Interviewer: What surface does this minibinder cover?

Designer: A largely hydrophobic helical patch, edged with charged residues, on GrpE from a Gracilibacteria bacterium. Every structure and outcome here is a computed prediction, plausible but untested.

Interviewer: The target sequence is: MSENHDKEEILEEELMQEAEEVVADLEESEEAQLDEEITVSGDDELTKLKDLLARNQADYENFKKRTQRDKEDMIFFLKGDIFKKILPRLDDLERIIKNTPEDQKTQALFEGVVALEKTLKKDINSFGIQKFESKGCTINPERHDVMTQVPGEEGIIIDEFESGYMLGDRVLRVAKVVAGNGL

The starting binder, our first incumbent, is: MLEYLRMFQAITEPARRVIRDPNSSPGQKELARQLVRVGKAAAKDYLKYVEEQKRLLFGPGYQ

Predicted complex (target, then binder):
Amino acid sequence: MSENHDKEEILEEELMQEAEEVVADLEESEEAQLDEEITVSGDDELTKLKDLLARNQADYENFKKRTQRDKEDMIFFLKGDIFKKILPRLDDLERIIKNTPEDQKTQALFEGVVALEKTLKKDINSFGIQKFESKGCTINPERHDVMTQVPGEEGIIIDEFESGYMLGDRVLRVAKVVAGNGL
Amino acid sequence: MLEYLRMFQAITEPARRVIRDPNSSPGQKELARQLVRVGKAAAKDYLKYVEEQKRLLFGPGYQ
């Protein structure tokens, strides 16, 4: 009864100690390797150590930047997958609101559509997703996908078929726009 | 995602009543039909999301 239980606890504890010893041995081996490389004359060796220290500081700063960038990329990917499914439905609501005749805008159902669209915008904004305005702006290939051209000021966005969205500083979805052709 | 679907369901129920009401105008019925179509699309989005989550948790071979 207690003998088998105590034996298992002792074995588990011995495995943890063995693992800690392996880690310690690996650290000592690396230090011993480094010491062997420091057999050069003192003045030249001091300069090499200063250069190595400066390189290690630069490597650490680069690792920190890369780690932060990787975290931001993962957050963008995870949020992006979810909201790419929501954004088309928000587009549908915006299109309904834009295209509803004025005499139909007094219906209770239309007021419900507007309230729903407003609630969805608020929820998306709370997750860090922001709509950006395109109408009247200069075309930016990173933010805009020009679907067609119409009469209007050349290189200026005349209308927006589909809203564009940012997640933080990154484009989650480009806007689909209509640009002026210079006429 | 489930709260998102429920918000669309809350608007589609009144929309379906408008469609079935013989006293509704053609304009009222058209708006209501558009909302029902959007509600159906939202439900399909939700079902796709659930299937994707099952695959992430249990792998491609799990059914």
């Amino acid at each position: 009864m207690s003998e088998n239980h105590d034996k298992e606890e002792i074995l588990e504890e011995e495995l943890m100690q063995e693992a800690e010893e392996v880690v310690a041995d690996l650290e000592e081996s690396e230090e011993a390797q480094l010491d062997e490389e420091i057999t050069v004359s003192g003045d030249d060796e001091l300069t090499k150590l200063k250069d190595l220290l400066a390189r290690n500081q630069a490597d650490y700063e680069n690792f920190k930047k890369r780690t932060q960038r990787d975290k931001e990329d993962m957050i963008f990917f995870l949020k992006g997958d979810i909201f790419k499914k929501i954004l088309p439905r928000l587009d549908d609501l915006e299109r309904i609101i834009k295209n509803t005749p004025e005499d139909q805008k007094t219906q209770a159902l239309f007021e419900g559509v507007v309230a729903l669209e407003k609630t969805l915008k608020k929820d998306i904004n709370s997750f860090g997703i922001q709509k950006f305005e395109s109408k009247g702006c200069t075309i930016n290939p990173e933010r805009h996908d020009v679907m067609t051209q119409v009469p209007g000021e050349e290189g200026i966005i005349i209308d927006e078929f589909e809203s564009g969205y940012m997640l933080g500083d990154r484009v989650l979805r480009v806007a689909k726009v209509v640009a002026g052709n210079g006429l | 995602m489930l709260e998102y679907l429920r918000m669309f369901q809350a608007i589609t129920e009144p929309a379906r009543r408008v469609i079935r009401d013989p006293n509704s105008s053609p304009g009222q019925k058209e708006l209501a039909r558009q909302l029902v179509r959007v509600g159906k699309a939202a439900a399909k989005d939700y079902l796709k999301y659930v299937e994707e989550q099952k695959r992430l948790l249990f792998g491609p071979g799990y059914q």

Round one swaps Ile11Phe/Ala32Val/Tyr49Phe into the binder. What happens?

Designer: The original residues meet target Gly112, Leu109 (faintly) and Lys85, respectively. Predicted affinity is lower, so the start stays. No reliable pose emerges, and the swaps cannot be judged separately.

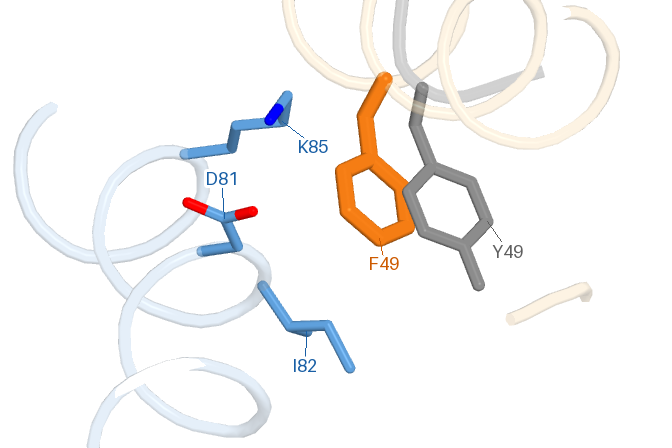
Tyr49Phe overlaid on the incumbent's pose near target Asp81, Ile82 and Lys85, with the old side chain gray, the new orange and target residues blue. Each close-up shows one of several predicted models, with close polar atoms joined by dashes; only those that persist from model to model count as bonds in the text.

Interviewer: What about Phe8Trp, in the first helix?

Designer: Phe8 rests against target Arg89, Leu93, Leu116 and Leu120. The swap is predicted to strengthen binding and joins the incumbent. Trp8 keeps Leu93 and Leu116, the binder shifts, and its Met7 gains target Thr119. The larger ring may seat the helix better on these leucines.

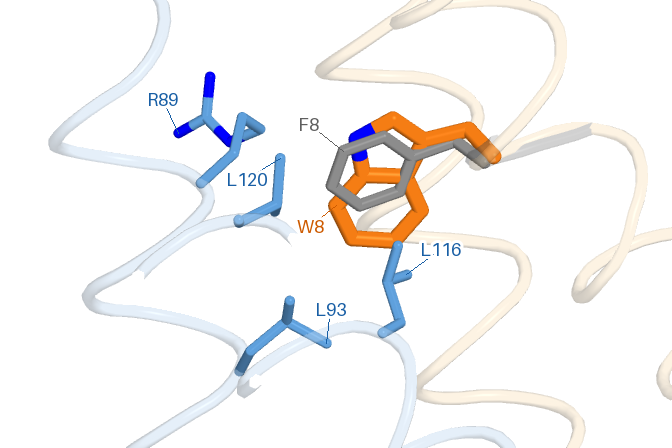
Phe8Trp with target Arg89, Leu93, Leu116 and Leu120.

Interviewer: And Leu47Glu, in the second helix?

Designer: Leu47 has no lasting contact with GrpE. Predicted affinity is higher, so this carries forward too. Glu47 also lacks a partner, leaving the gain unexplained by contacts; perhaps a charge suits an exposed position.

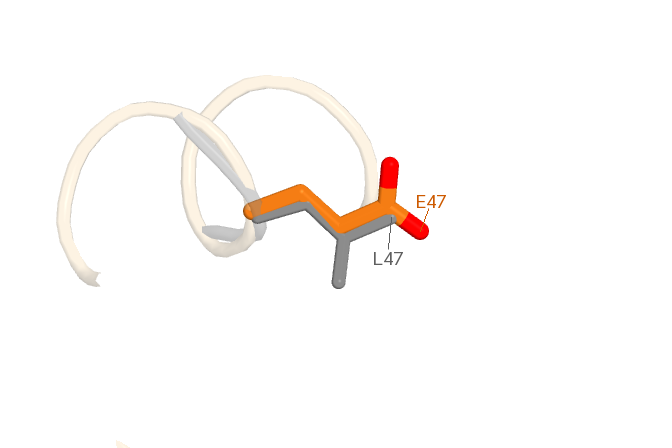
Leu47Glu, with no target residue nearby.

Interviewer: How does Pro14Ala fare?

Designer: Pro14, in the first helix, only grazes target Leu109. Replacing it is predicted to be severely damaging, and the binder cannot be placed with confidence. So faint a contact hardly explains that; proline may instead shape the helix.

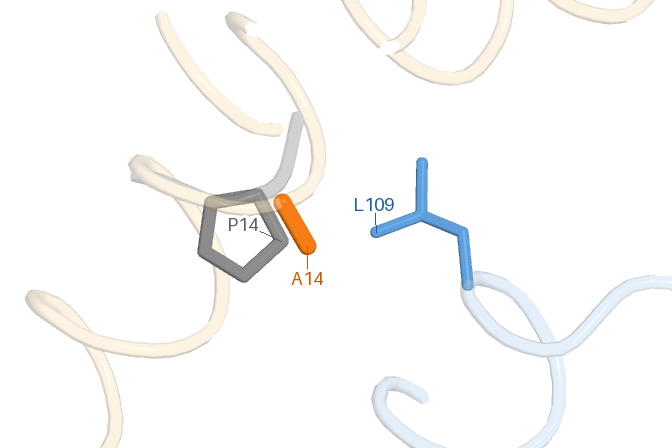
Pro14Ala overlaid beside target Leu109.

Interviewer: What does Gln53Leu do?

Designer: Gln53, late in the second helix, has no regular target partner. The swap is predicted to be tolerated, without gain, and is left out. Leu53 finds no partner either, while binder Tyr4 loses target Arg89.

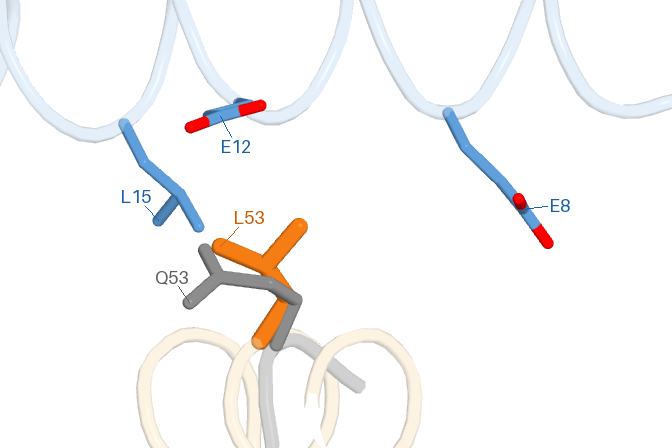
Gln53Leu with target Glu8, Glu12 and Leu15.

Interviewer: Next comes Gln34Phe/Val38Ile/Glu52Phe, all in the second helix.

Designer: Gln34 lies against target Ile96 and Val38 against target Asp92, while Glu52 forms a salt bridge with target Lys85, near the like-charged Asp81. The trio is predicted to weaken binding sharply, and no dependable pose remains. Added bulk or the missing bridge could be responsible.

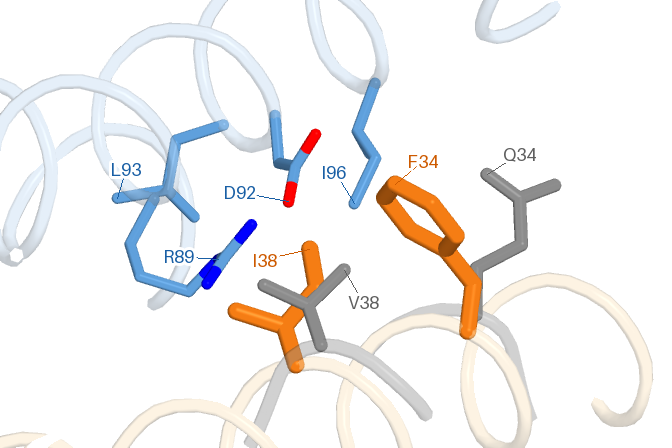
Gln34Phe/Val38Ile overlaid near target Arg89, Asp92, Leu93 and Ile96.

Interviewer: And Ala32Thr, on that same helix?

Designer: Ala32 just brushes target Leu109. Predicted affinity is much lower, with the binder's placement uncertain. Threonine branches near the backbone, like the valine in round one, so this spot may need something small and helix-friendly.

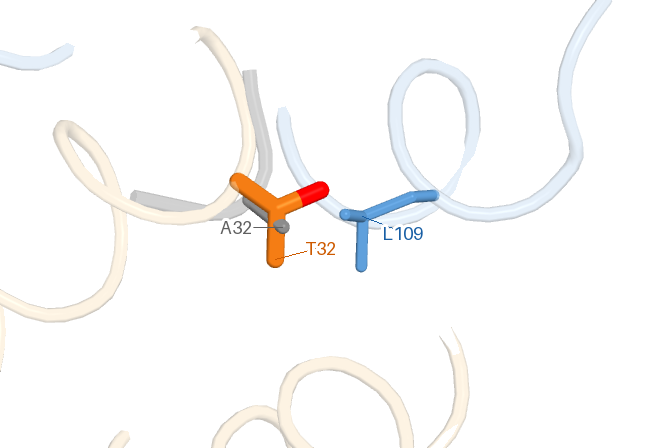
Ala32Thr overlaid beside target Leu109.

Interviewer: What comes of Leu57Tyr?

Designer: Leu57, toward the second helix's end, makes no consistent target contact. Predicted affinity is essentially unchanged, and the incumbent stands. Tyrosine finds nothing to hold either, which probably explains the indifference.

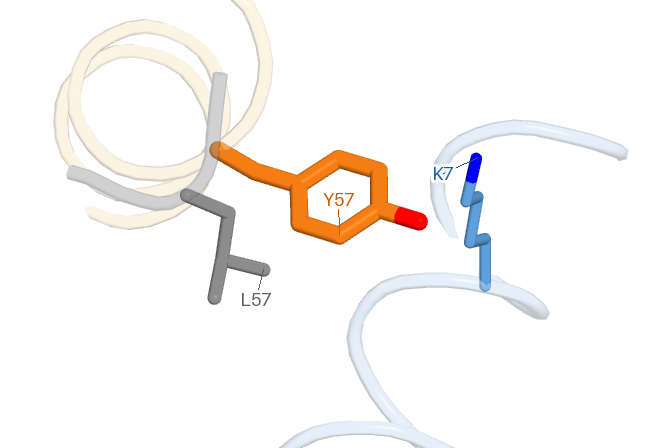
Leu57Tyr with target Lys7.

Interviewer: Back in the first helix, what about Met7Lys?

Designer: Met7 lies across target Leu116, Thr119 and Leu120. Lysine is predicted to weaken binding. It keeps Thr119 and forms a salt bridge with target Asp123, but gives up both leucines. The ion pair apparently cannot repay the lost hydrophobic packing.

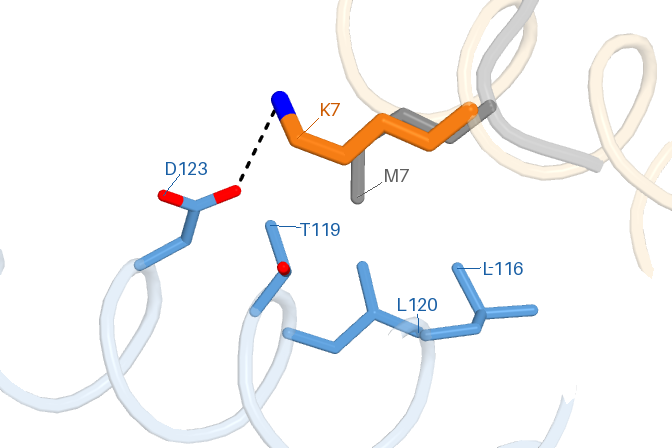
Met7Lys with target Leu116, Thr119, Leu120 and Asp123.

Interviewer: How does the round with Tyr4Asn/Asp45Glu/Glu52Met go?

Designer: Tyr4 touches target Ile86, Arg89 and Leu120; Asp45 and Glu52 pair with target Arg89 and Lys85, respectively. The combination is predicted to be very damaging and yields no trustworthy pose. It removes a ring, lengthens one acid and eliminates another, any of which might matter.

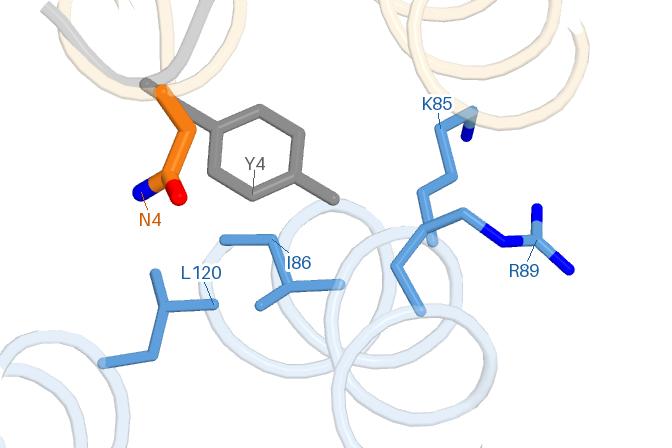
Tyr4Asn overlaid near target Lys85, Ile86, Arg89 and Leu120.

Interviewer: And Leu31His?

Designer: Leu31, early in the second helix, nestles against target Gln107, Leu109 and Phe110. With histidine, predicted affinity is far lower and the complex has no clear arrangement. A polar ring probably fits this greasy corner poorly.

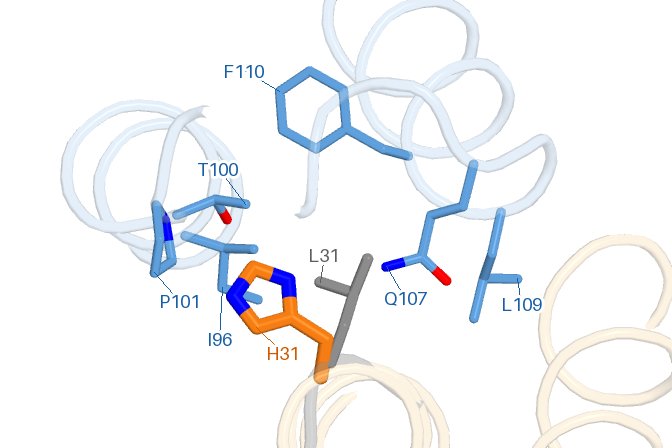
Leu31His overlaid near target Ile96, Gln107, Leu109 and Phe110.

Interviewer: What happens with Leu5Phe/Gln53Leu/Leu57Tyr?

Designer: None of the outgoing residues steadily engages GrpE. Together, the swaps are predicted to be highly advantageous, and all enter the incumbent. In a shifted pose, Tyr57 hydrogen-bonds to target Lys79, while Phe5 and Leu53 skim target Ile86 and Ile82, respectively. Binder Met1 gains target Phe83, Ile86 and Leu120, although binder Tyr4 leaves Ile86, and both it and binder Ala42 leave target Arg89.

Two of these swaps are neutral alone, so they may cooperate in reseating the binder. But Leu5Phe has no round to itself, and its share is unknown.

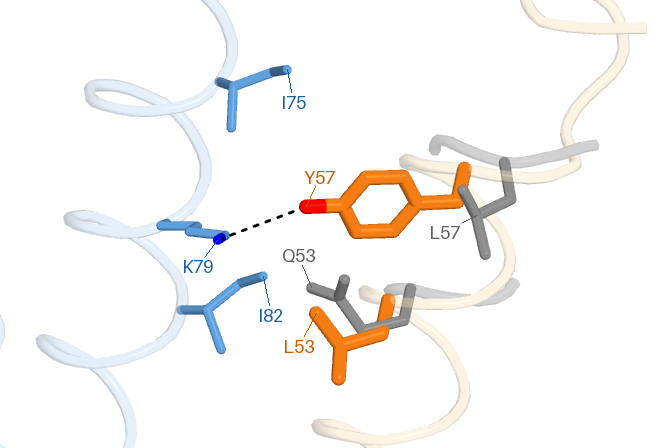
Gln53Leu/Leu57Tyr with target Ile75, Lys79 and Ile82.

Interviewer: Then what does Tyr57Lys do?

Designer: It replaces the hydrogen-bond partner of target Lys79, and is predicted to weaken binding greatly. Lys57 holds no stable contact. The binder moves, its Tyr4 and Ala42 recovering their earlier contacts while its Met1 loses target Phe83, Leu120 and a backbone hydrogen bond to Asp123. Tyrosine seems to support the incumbent's pose, whereas lysine may be repelled by Lys79.

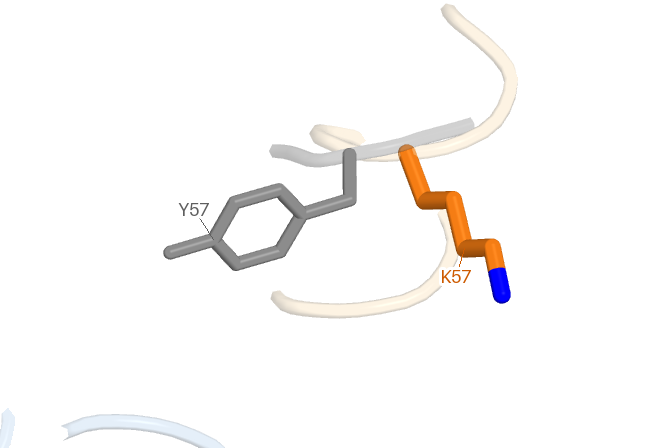
Tyr57Lys, with no target residue close enough to show.

Interviewer: How about Ala15Lys?

Designer: Ala15, in the first helix, sits against target Leu109. Predicted affinity is much lower after the swap, and no convincing pose appears. There is probably little room here for a long, charged side chain.

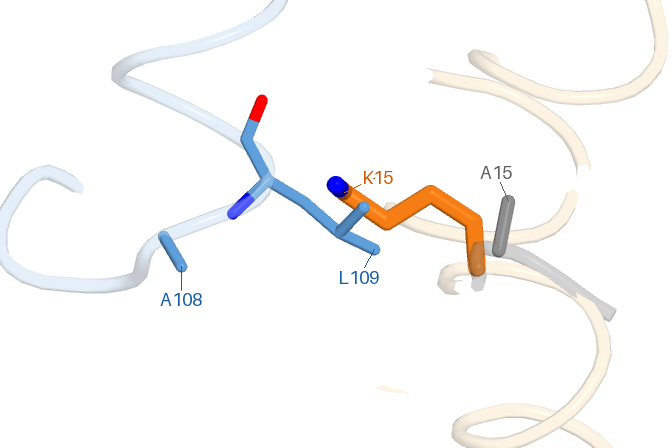
Ala15Lys overlaid beside target Ala108 and Leu109.

Interviewer: And Asp45Asn?

Designer: Asp45 leans on target Arg89 from the second helix and forms a salt bridge with it. The amide is predicted to be highly damaging. Asn45 hydrogen-bonds to Arg89 and touches target Lys85, but the pose changes: despite some new packing elsewhere, binder Met1 loses target Phe83, Leu120 and its bond to Asp123. Since the two side chains are similar in size, the charge likely matters.

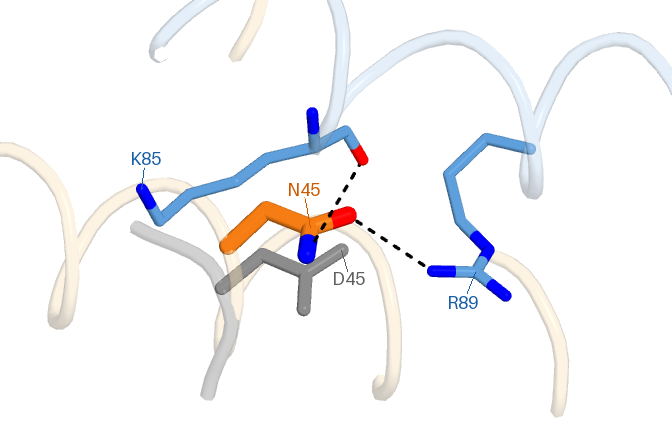
Asp45Asn with target Lys85 and Arg89.

Interviewer: What about Tyr4Met?

Designer: Tyr4, early in the first helix, now contacts target Leu116 and Leu120. Methionine is predicted to weaken binding substantially. The binder repositions, with Met4 reaching target Phe83, Ile86, Leu120 and Asp123, while binder Met1 loses the last two. Met4 may compete for Met1's site, and new contacts elsewhere, such as binder Tyr57 on target Ile75, apparently do not compensate.

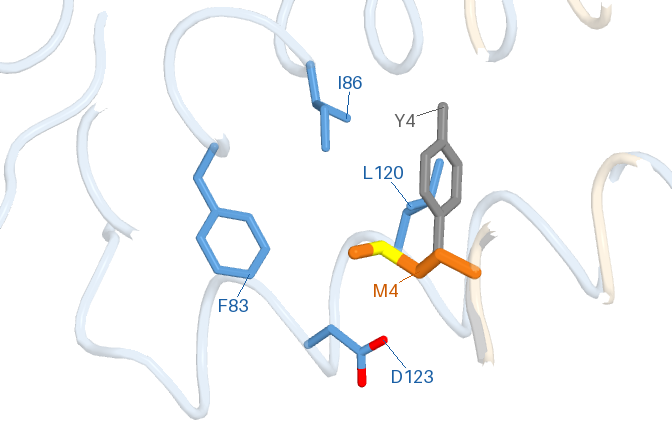
Tyr4Met with target Phe83, Ile86, Leu120 and Asp123.

Interviewer: Which design comes out best overall?

Designer: The one carrying Leu5Phe/Phe8Trp/Leu47Glu/Gln53Leu/Leu57Tyr. Its predicted affinity is far higher than the start's, and its interface is modelled with confidence.

Its sequence is: MLEYFRMWQAITEPARRVIRDPNSSPGQKELARQLVRVGKAAAKDYEKYVEELKRLYFGPGYQ

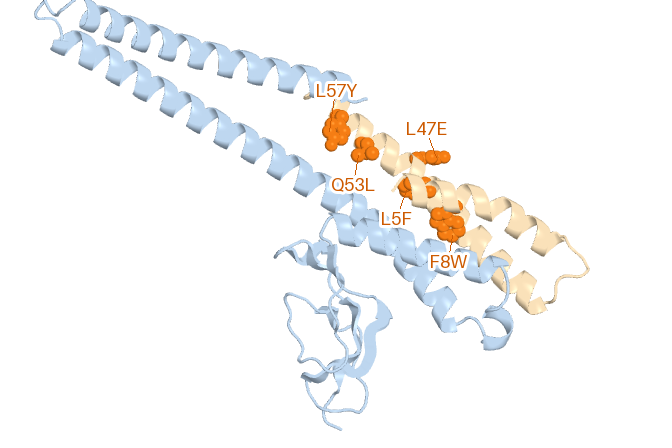
The final complex, with the target pale blue, the binder pale orange and the changed side chains as orange spheres.

Interviewer: So what does this target want from a binder?

Designer: The predictions favor a hydrophobic center, with binder Tyr4, Met7 and Trp8 gathered around target Leu116, and binder Met1 covering target Phe83, Ile86 and Leu120. Around target Leu109 they favor nonpolar side chains: binder Ile11, Leu31 and Leu35, small alanines at 15 and 32, and proline at 14.

Polar contacts complete the interface. Binder Asp45 pairs with target Arg89, and binder Tyr57, accompanied by Phe5 and Leu53, reaches target Lys79. Binder Glu52 bridges to target Lys85, though its contribution is never isolated. Away from the interface, glutamate is preferred over leucine at binder position 47.

The predictions argue against putting charged or polar groups into the hydrophobic contacts, enlarging those alanines, neutralizing Asp45, or trading the tyrosines at 4 and 57 for flexible chains. They also suggest that swaps which look neutral alone deserve another look in combination.